Designing a minibinder against a Bifidobacterium phage protein

Target, a phage protein from Bifidobacterium: MNAAETVAFLRCETTLSHGLRAAGQPTTLGSMRVLCAPGQYERATQAGRTVATSGYDLYLRGAPAFAVRIGDKAVIRDETLTVTHTPEEWRRGGRCVGVQYHVEREEDL

Starting binder: LSEEERKKPRPKEEVEKIFKDLLEEYKKYAKREGVEDPEREENIKKQLEEAAKLAPLTIDDIEFYADIVFHKNGVSLEVIDELLDEVLKLYQ

The two are predicted to dock like this:
Amino acid sequence: MNAAETVAFLRCETTLSHGLRAAGQPTTLGSMRVLCAPGQYERATQAGRTVATSGYDLYLRGAPAFAVRIGDKAVIRDETLTVTHTPEEWRRGGRCVGVQYHVEREEDL
Amino acid sequence: LSEEERKKPRPKEEVEKIFKDLLEEYKKYAKREGVEDPEREENIKKQLEEAAKLAPLTIDDIEFYADIVFHKNGVSLEVIDELLDEVLKLYQ
């Protein structure tokens, strides 16, 4: 595992421009210090389901200062990735002690 | 454990011992529940060894890295809590 790194999260809302849907300007949600590890996901293949690595799993210690949702962008290690799973909160006695985020490269979506 | 003890940085040797004790406690749990899996046990061992390289670590850090390693290997947070409670009572 590596030392903590900074990730920035962005949100792009859809807007209407000349009657057409278009991506709106990105809004910065904030930054966090996270542990960054290779992301794992299942990929269907001719041989059945396999576990493959794409993007990153990001681990925040403690409670998040802002909400992140599927579709948000994550900027880390000079890459822009997309949040593809609902963030998983780890709770002890009702206290959030950590959060796992799963982000994938856009080319893999 | 007191707040002071939880925030005390522990040297690599102590971190390695705590992680080894956690792995052994997990093995006892897996044997008791009939869910032994040598491949999972080896993955946990290697990942805990990698986390230990980040020593010195506080007890809070150790709990966080244990959460990451065991959870990634399919162990529920409830079980991880039990493992941590059993092992960390020895390091007060």
């Amino acid at each position: 595992m590596n030392a903590a790194e900074t990730v920035a999260f962005l949100r792009c809302e859809t807007t209407l421009s000349h009657g057409l849907r278009a991506a709106g300007q990105p809004t910065t949600l904030g930054s966090m210090r996270v542990l960054c590890a290779p992301g794992q996901y299942e990929r269907a293949t001719q041989a059945g389901r396999t576990v493959a690595t794409s993007g990153y799993d990001l681990y925040l210690r403690g409670a998040p200062a802002f909400a992140v949702r599927i579709g948000d962008k994550a900027v880390i290690r000079d890459e822009t990735l997309t949040v593809t799973h609902t963030p998983e909160e780890w709770r002890r006695g009702g206290r959030c002690v950590g959060v796992q985020y799963h982000v994938e490269r856009e080319e893999d979506l | 454990l007191s707040e002071e003890e939880r925030k005390k940085p522990r040297p690599k040797e102590e971190v390695e011992k705590i992680f080894k004790d956690l792995l052994e406690e997990y093995k006892k749990y897996a044997k008791r529940e009939g869910v032994e899996d040598p491949e999972r046990e080896e993955n946990i061992k290697k990942q805990l060894e990698e986390a230990a390289k980040l020593a010195p670590l506080t007890i809070d850090d150790i709990e966080f890295y244990a959460d990451i390693v065991f959870h990634k290997n399919g162990v529920s947070l409830e079980v991880i809590d039990e493992l941590l409670d059993e092992v960390l009572k020895l390091y007060q």

All structures and outcomes here come from computer prediction, not from experiment.

Trial 1. The first mutation was I68->F, in helix 4 of the binder, where isoleucine packed against the target's Y59 and W90. The variant scored below the starting design, which remained the parent. It could not be placed on the target with confidence. Perhaps a rigid ring did not fit where the compact, branched side chain had lain.

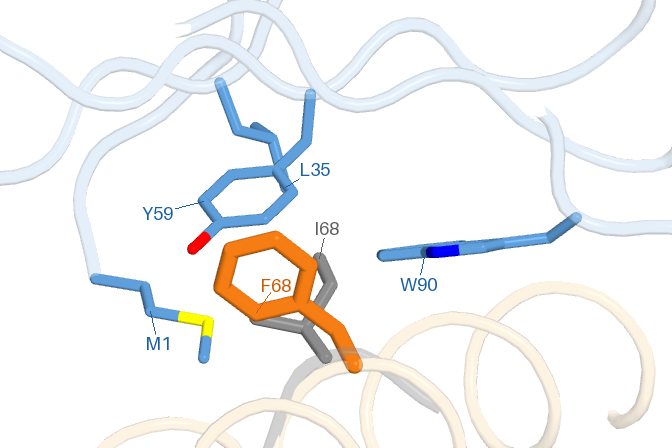
I68->F, laid onto the parent's pose near target M1, L35, Y59 and W90, with the old side chain gray, the new one orange and target residues blue. These views use one predicted model apiece and draw its polar contacts as dashes; some don't hold up in repeat predictions, and the text doesn't count them.

Trial 2. F64->Y altered a helix 4 ring that lay against Y59, L60, R61 and W90 on the target's strands. The result was a predicted loss, with no reliable pose to inspect. Tyrosine adds only a hydroxyl, so that polar tip may have been crowded or buried without a partner.

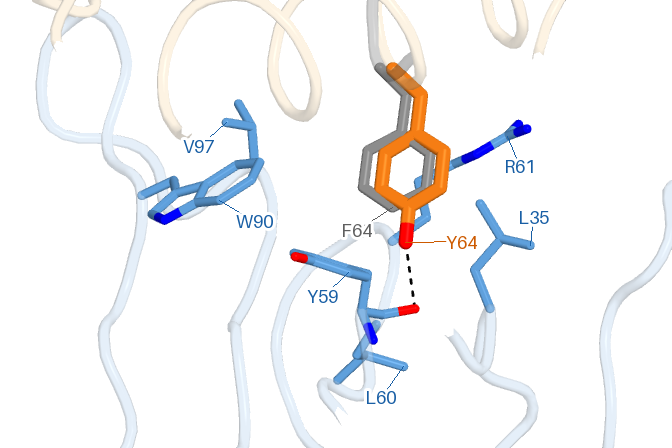
F64->Y beside target L35, Y59, L60, R61, W90 and V97.

Trial 3. L54->Q in helix 3 was paired with L77->A in helix 5. The leucines had rested on the target's M1 and W90, respectively. This variant was predicted to bind far worse, and its position on the target was uncertain. Making one side chain polar and shortening the other probably cost hydrophobic contact, though their shares could not be separated.

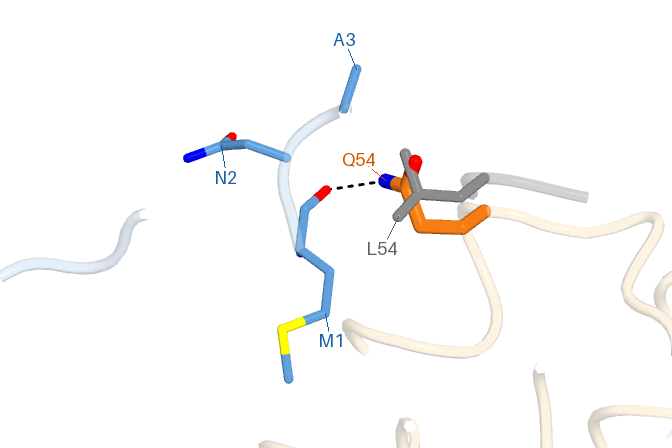
L54->Q near target M1, N2 and A3.

Trial 4. K72->R in helix 4 came with D81->S in helix 5. The lysine only grazed the target's A37 and Y59, while the aspartate formed a salt bridge with target R92. The pair gave a large predicted gain and became the parent. R72 made a salt bridge with target D57, hydrogen bonded to Y59 and the backbone of P38, and packed against Q40 and Y59, while its own backbone hydrogen bonded to Q40. S81 held target R92 through a hydrogen bond. On the binder, H71 also gained packing against target W90, and F64 lost it. Arginine's flat guanidinium group can donate hydrogen bonds in more directions than lysine's amine, which plausibly suited this polar patch, but neither mutation was tested alone.

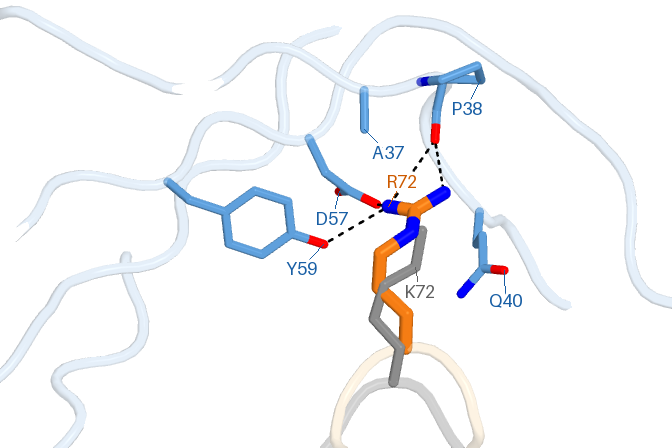
K72->R among target A37, P38, Q40, D57 and Y59.

Trial 5. D60->E lengthened an acidic side chain in helix 4 that had only slight contact with target R61. The variant scored level with the parent and was not kept. Glutamate touched R61 just as lightly, so the extra reach apparently added nothing.

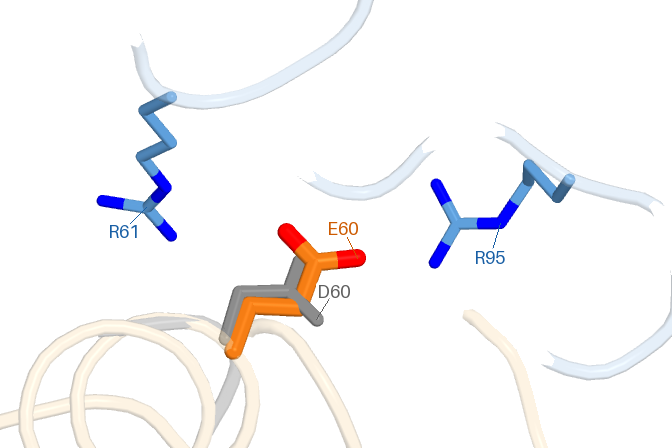
D60->E near target R61 and R95.

Trial 6. L54->V shortened the side chain resting on target M1, and E63->W replaced a helix 4 residue that brushed target R92. Predicted binding was essentially unchanged, and the parent stayed. V54 kept only a light touch on M1, W63 found no steady partner, and binder L77 gained packing against target R91. Close packing at 54 seemed dispensable, unless the two mutations offset each other.

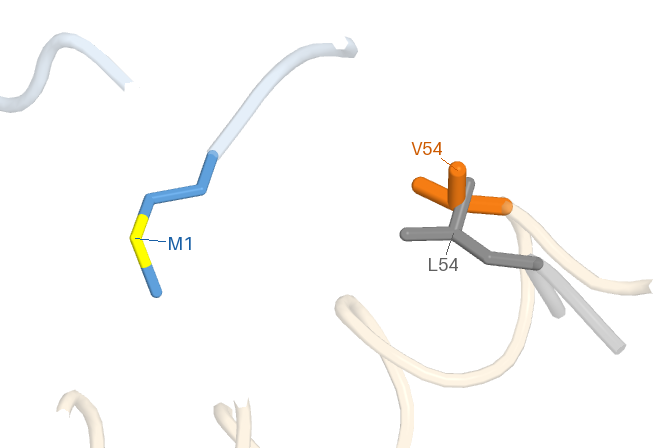
L54->V beside target M1.

Trial 7. D60->Y put an aromatic ring in place of the aspartate at the fringe of target R61. It was predicted to weaken binding and was dropped. The tyrosine merely grazed target R95. Losing a negative charge near these arginines may have mattered, but such faint contacts offered no firm explanation.

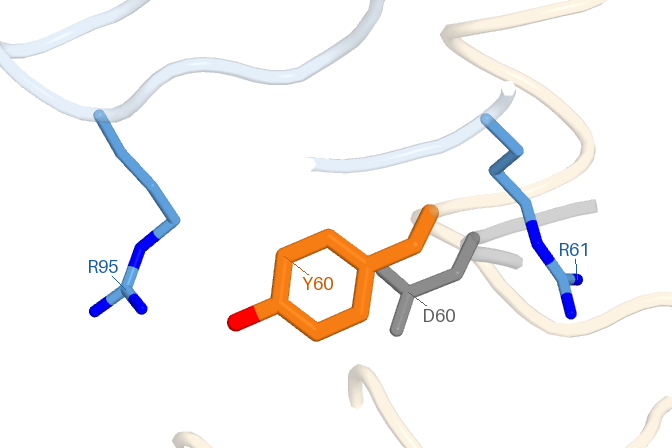
D60->Y with target R61 and R95.

Trial 8. In the parent, binder F64 packed against the target's L35, Y59, L60 and R61. F64->L scored far below it and yielded no dependable pose. Leucine is hydrophobic too, but smaller and not flat, so this site probably needed the broad face of a ring.

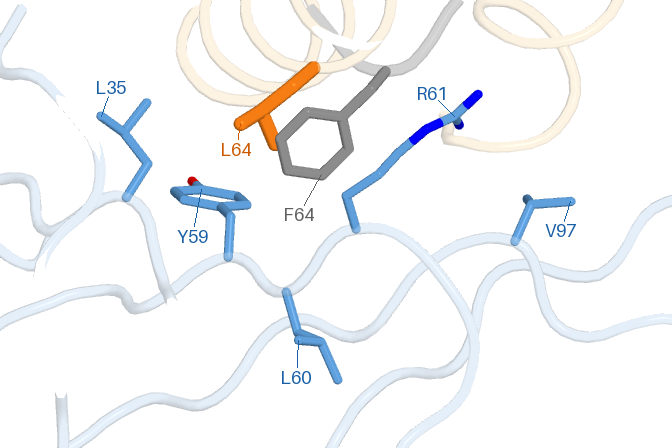
F64->L near target L35, Y59, L60, R61 and V97.

Trial 9. L84->P changed a helix 5 residue that made only glancing contact with target R92. A large predicted loss followed. Proline still grazed R92, but binder S81 lost its hydrogen bond to that arginine, and binder L77 picked up contact with target E88. Proline lacks the backbone NH that a helix needs, so it likely distorted the segment carrying both residues.

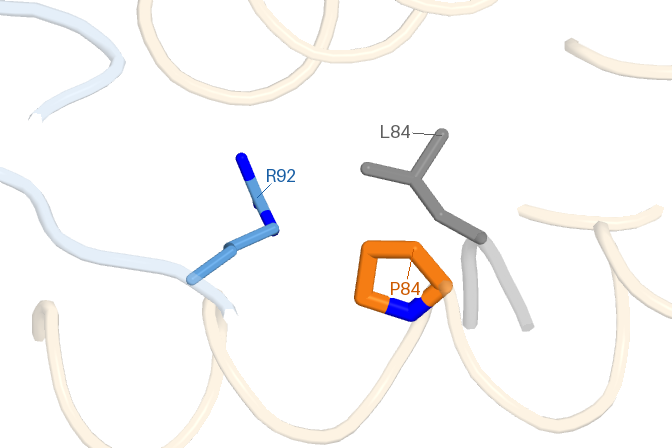
L84->P beside target R92.

Trial 10. L84->I exchanged the same leucine, at the edge of target R92, for its isomer. There was no clear predicted change, and the parent was retained. Isoleucine brushed R92 in the same way, and binder R72 added a hydrogen bond to target Q40. This suggested that the backbone at 84 mattered more than the exact side-chain shape.

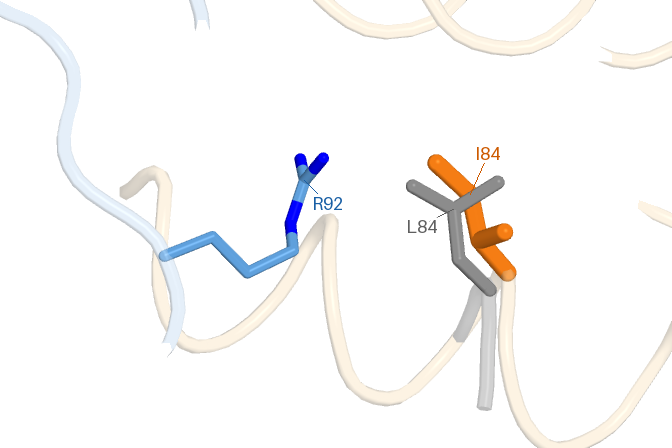
L84->I next to target R92.

Trial 11. D67->Q removed the charge from a helix 4 residue that packed on target W90 and formed a salt bridge with target R92. The variant scored about the same as the parent and was set aside. Q67 kept the packing but lost the bridge, and binder H71 lost its hydrogen bond to target E88. Meanwhile R92 gained a salt bridge from binder E63, a backbone hydrogen bond with S81 and packing from L84. These neighbors probably compensated.

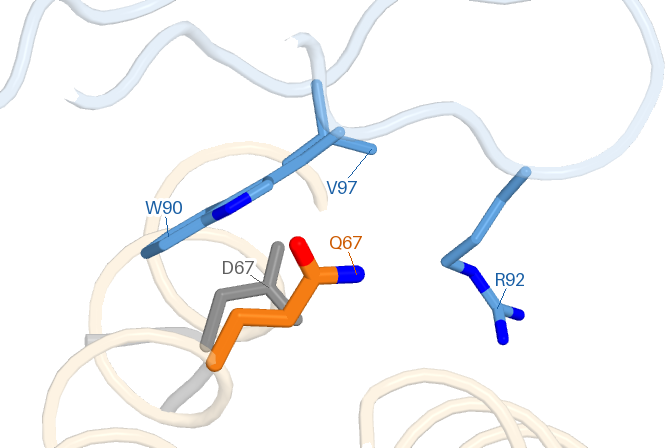
D67->Q with target W90, R92 and V97.

Trial 12. Q47->M in helix 3 was combined with E63->K. The glutamine had no lasting contact with the target, and the glutamate lightly touched target R92. Together the mutations were predicted to weaken binding, so neither was kept. Neither new side chain engaged the target steadily. A positive charge near R92 may have been repelled, although an effect of M47 could not be excluded.

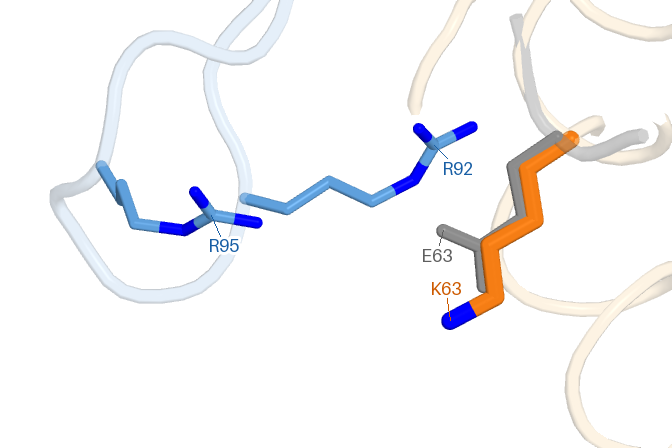
E63->K near target R92 and R95.

Trial 13. D60->K reversed the charge of the residue that skimmed target R61. This variant was predicted to bind worse than the parent. The lysine had no stable contact with the target. Since glutamate had been tolerated here, repulsion from the nearby arginine was a reasonable inference.

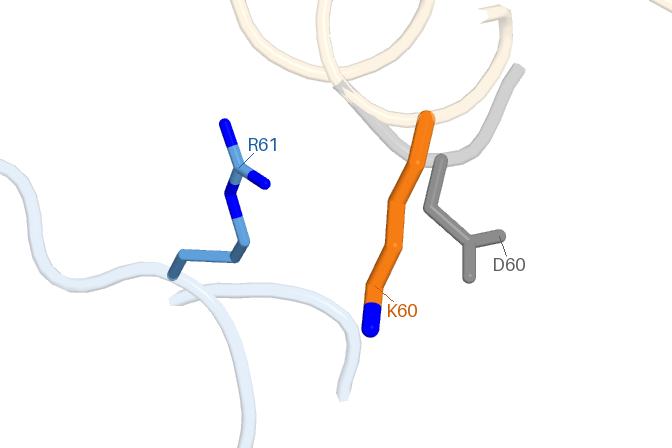
D60->K near target R61.

Trial 14. R72->G and L77->P were made together. The arginine had engaged the target's P38, Q40, D57 and Y59, and the leucine had packed on W90. The pair scored far below the parent. G72 made no steady contact, P77 only grazed target E88, and binder H71 lost a hydrogen bond to target Q100. New contacts from binder F64 and H71 to target W90, and a backbone hydrogen bond between binder D60 and target R61, did not make up the difference. Both mutations removed contacts and can destabilize a helix, so either could have been responsible.

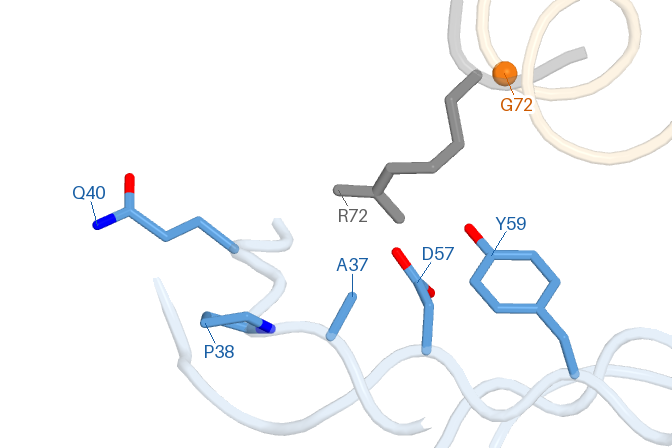
R72->G with target A37, P38, Q40, D57 and Y59.

Trial 15. F64->W enlarged the ring lying against the target's L35, Y59, L60 and R61. It was predicted to strengthen binding, and the variant became the parent. W64 gave up L35 but kept the others and reached W90 and G98. Binder L77 also packed against target R91, and binder D60 made a backbone hydrogen bond with target R61. Glycine has no side chain, so G98 probably left room for the wider indole. Given the results with leucine and tyrosine, the site seemed to favor a broad ring without a hydroxyl at its tip.

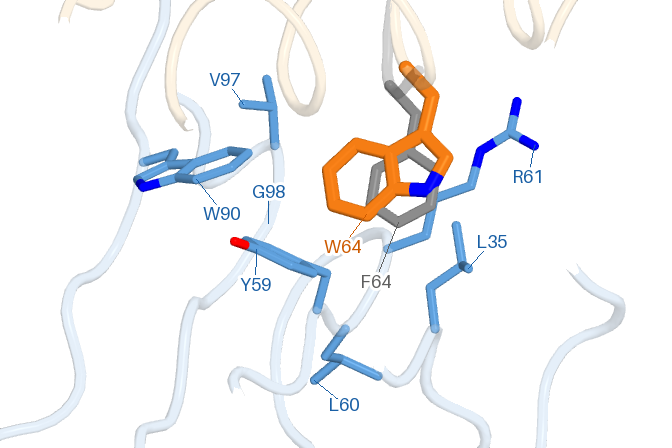
F64->W among target L35, Y59, L60, R61, W90, V97 and G98.

Trial 16. R72->Y replaced the side chain that formed a salt bridge with target D57 and hydrogen bonded to P38, Q40 and Y59. The predicted loss was large, and no trustworthy pose emerged. Tyrosine can pack and hydrogen bond, but it presumably could not reproduce arginine's charge and flexible reach.

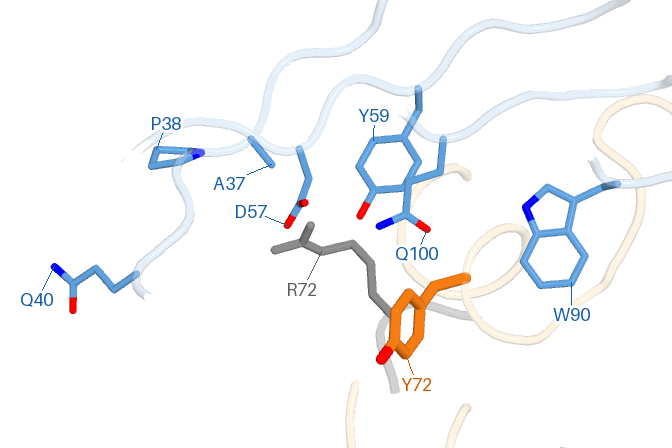
R72->Y near target A37, P38, Q40, D57, Y59, W90 and Q100.

Trial 17. L77->F changed the helix 5 residue that packed against target W90 and R91. The variant scored above the parent and took its place. F77 kept those contacts and extended to target R92 and V97, although binder Y65 lost its packing on target L35. The larger ring likely covered more of the nonpolar surface offered by tryptophan, valine and the arginine stems.

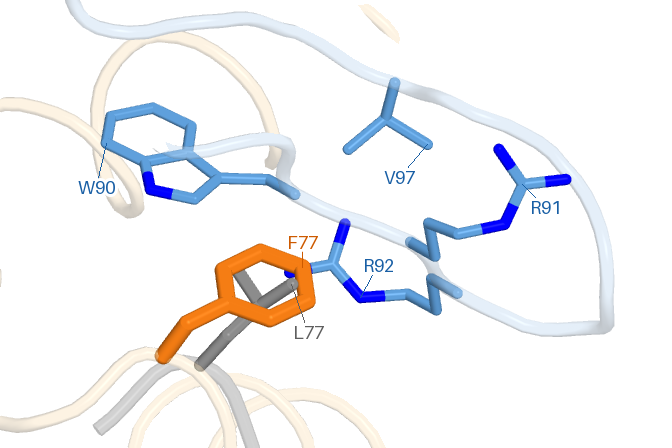
L77->F with target W90, R91, R92 and V97.

Trial 18. R72->P removed the arginine that linked the binder to the target's P38, Q40, D57 and Y59. This variant was predicted to bind far worse. Proline scarcely reached Y59, and new packing between binder I68 and target L35 did not compensate. Backbone strain may have contributed, but the loss of the polar network was the likely thread shared with the glycine and tyrosine variants.

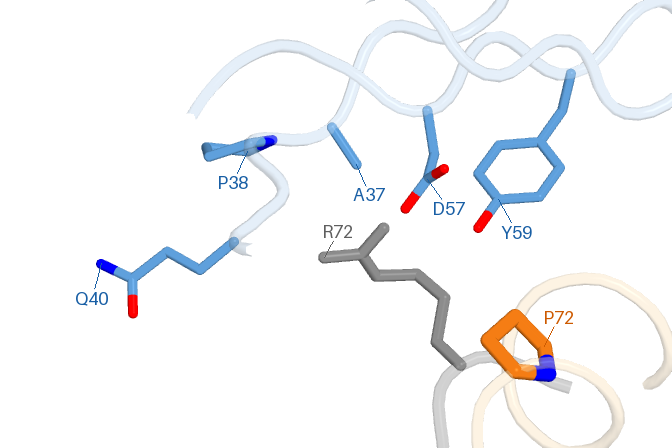
R72->P beside target A37, P38, Q40, D57 and Y59.

Trial 19. D60->Y was tried with V69->A, both in helix 4. The aspartate lightly touched target R61, and the valine lightly touched target M1. The variant scored on a par with the parent and was not adopted. Y60 made a backbone hydrogen bond with R61, A69 had no steady contact, and binder H71 lost its hydrogen bond to target Q100. D60->Y alone had been a predicted loss in trial 7, but both the parent and position 69 differed here, so the cause of the milder result was unclear.

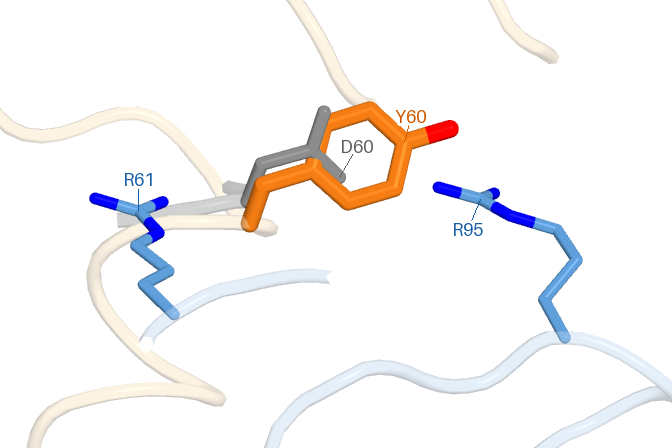
D60->Y alongside target R61 and R95.

The best design was the one from trial 17, carrying F64->W, K72->R, L77->F and D81->S. It scored far above the starting design, and its interface was predicted with confidence.

Final binder: LSEEERKKPRPKEEVEKIFKDLLEEYKKYAKREGVEDPEREENIKKQLEEAAKLAPLTIDDIEWYADIVFHRNGVSFEVISELLDEVLKLYQ

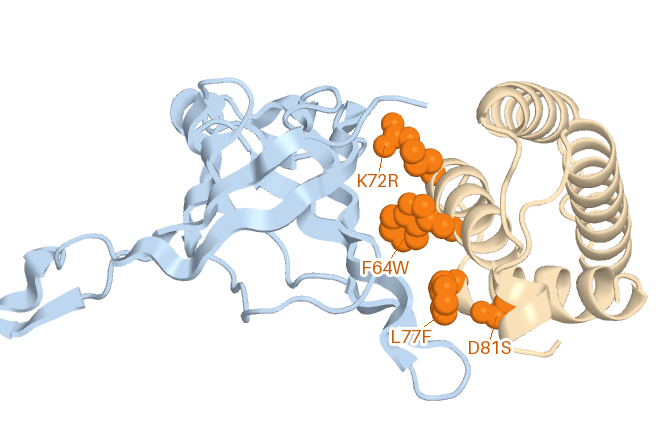
The final complex, with the target pale blue, the binder pale orange and side chains that differ from the start as orange spheres.

The predictions favored a binder that covered the target's strands around Y59 and W90 with well-fitted hydrophobic side chains from helices 4 and 5. That meant tryptophan at binder position 64, reaching G98, phenylalanine at 77, reaching V97, and the compact isoleucine at 68. Beside this core, they favored arginine at 72 to engage the target's D57, Y59, Q40 and P38 backbone.

At the rim, the modelled binder met target R61 with D61, and target R92 with E63, D67 and S81, though the charge on D67 proved replaceable. Binder H71 hydrogen bonded to target E88 and Q100, while L54 and Y65 covered target M1. The predictions argued against leucine or tyrosine at 64, phenylalanine at 68 and giving up arginine at 72. They also disfavored proline in the contacting helices and lysine at 60, and possibly at 63, near the target's arginines.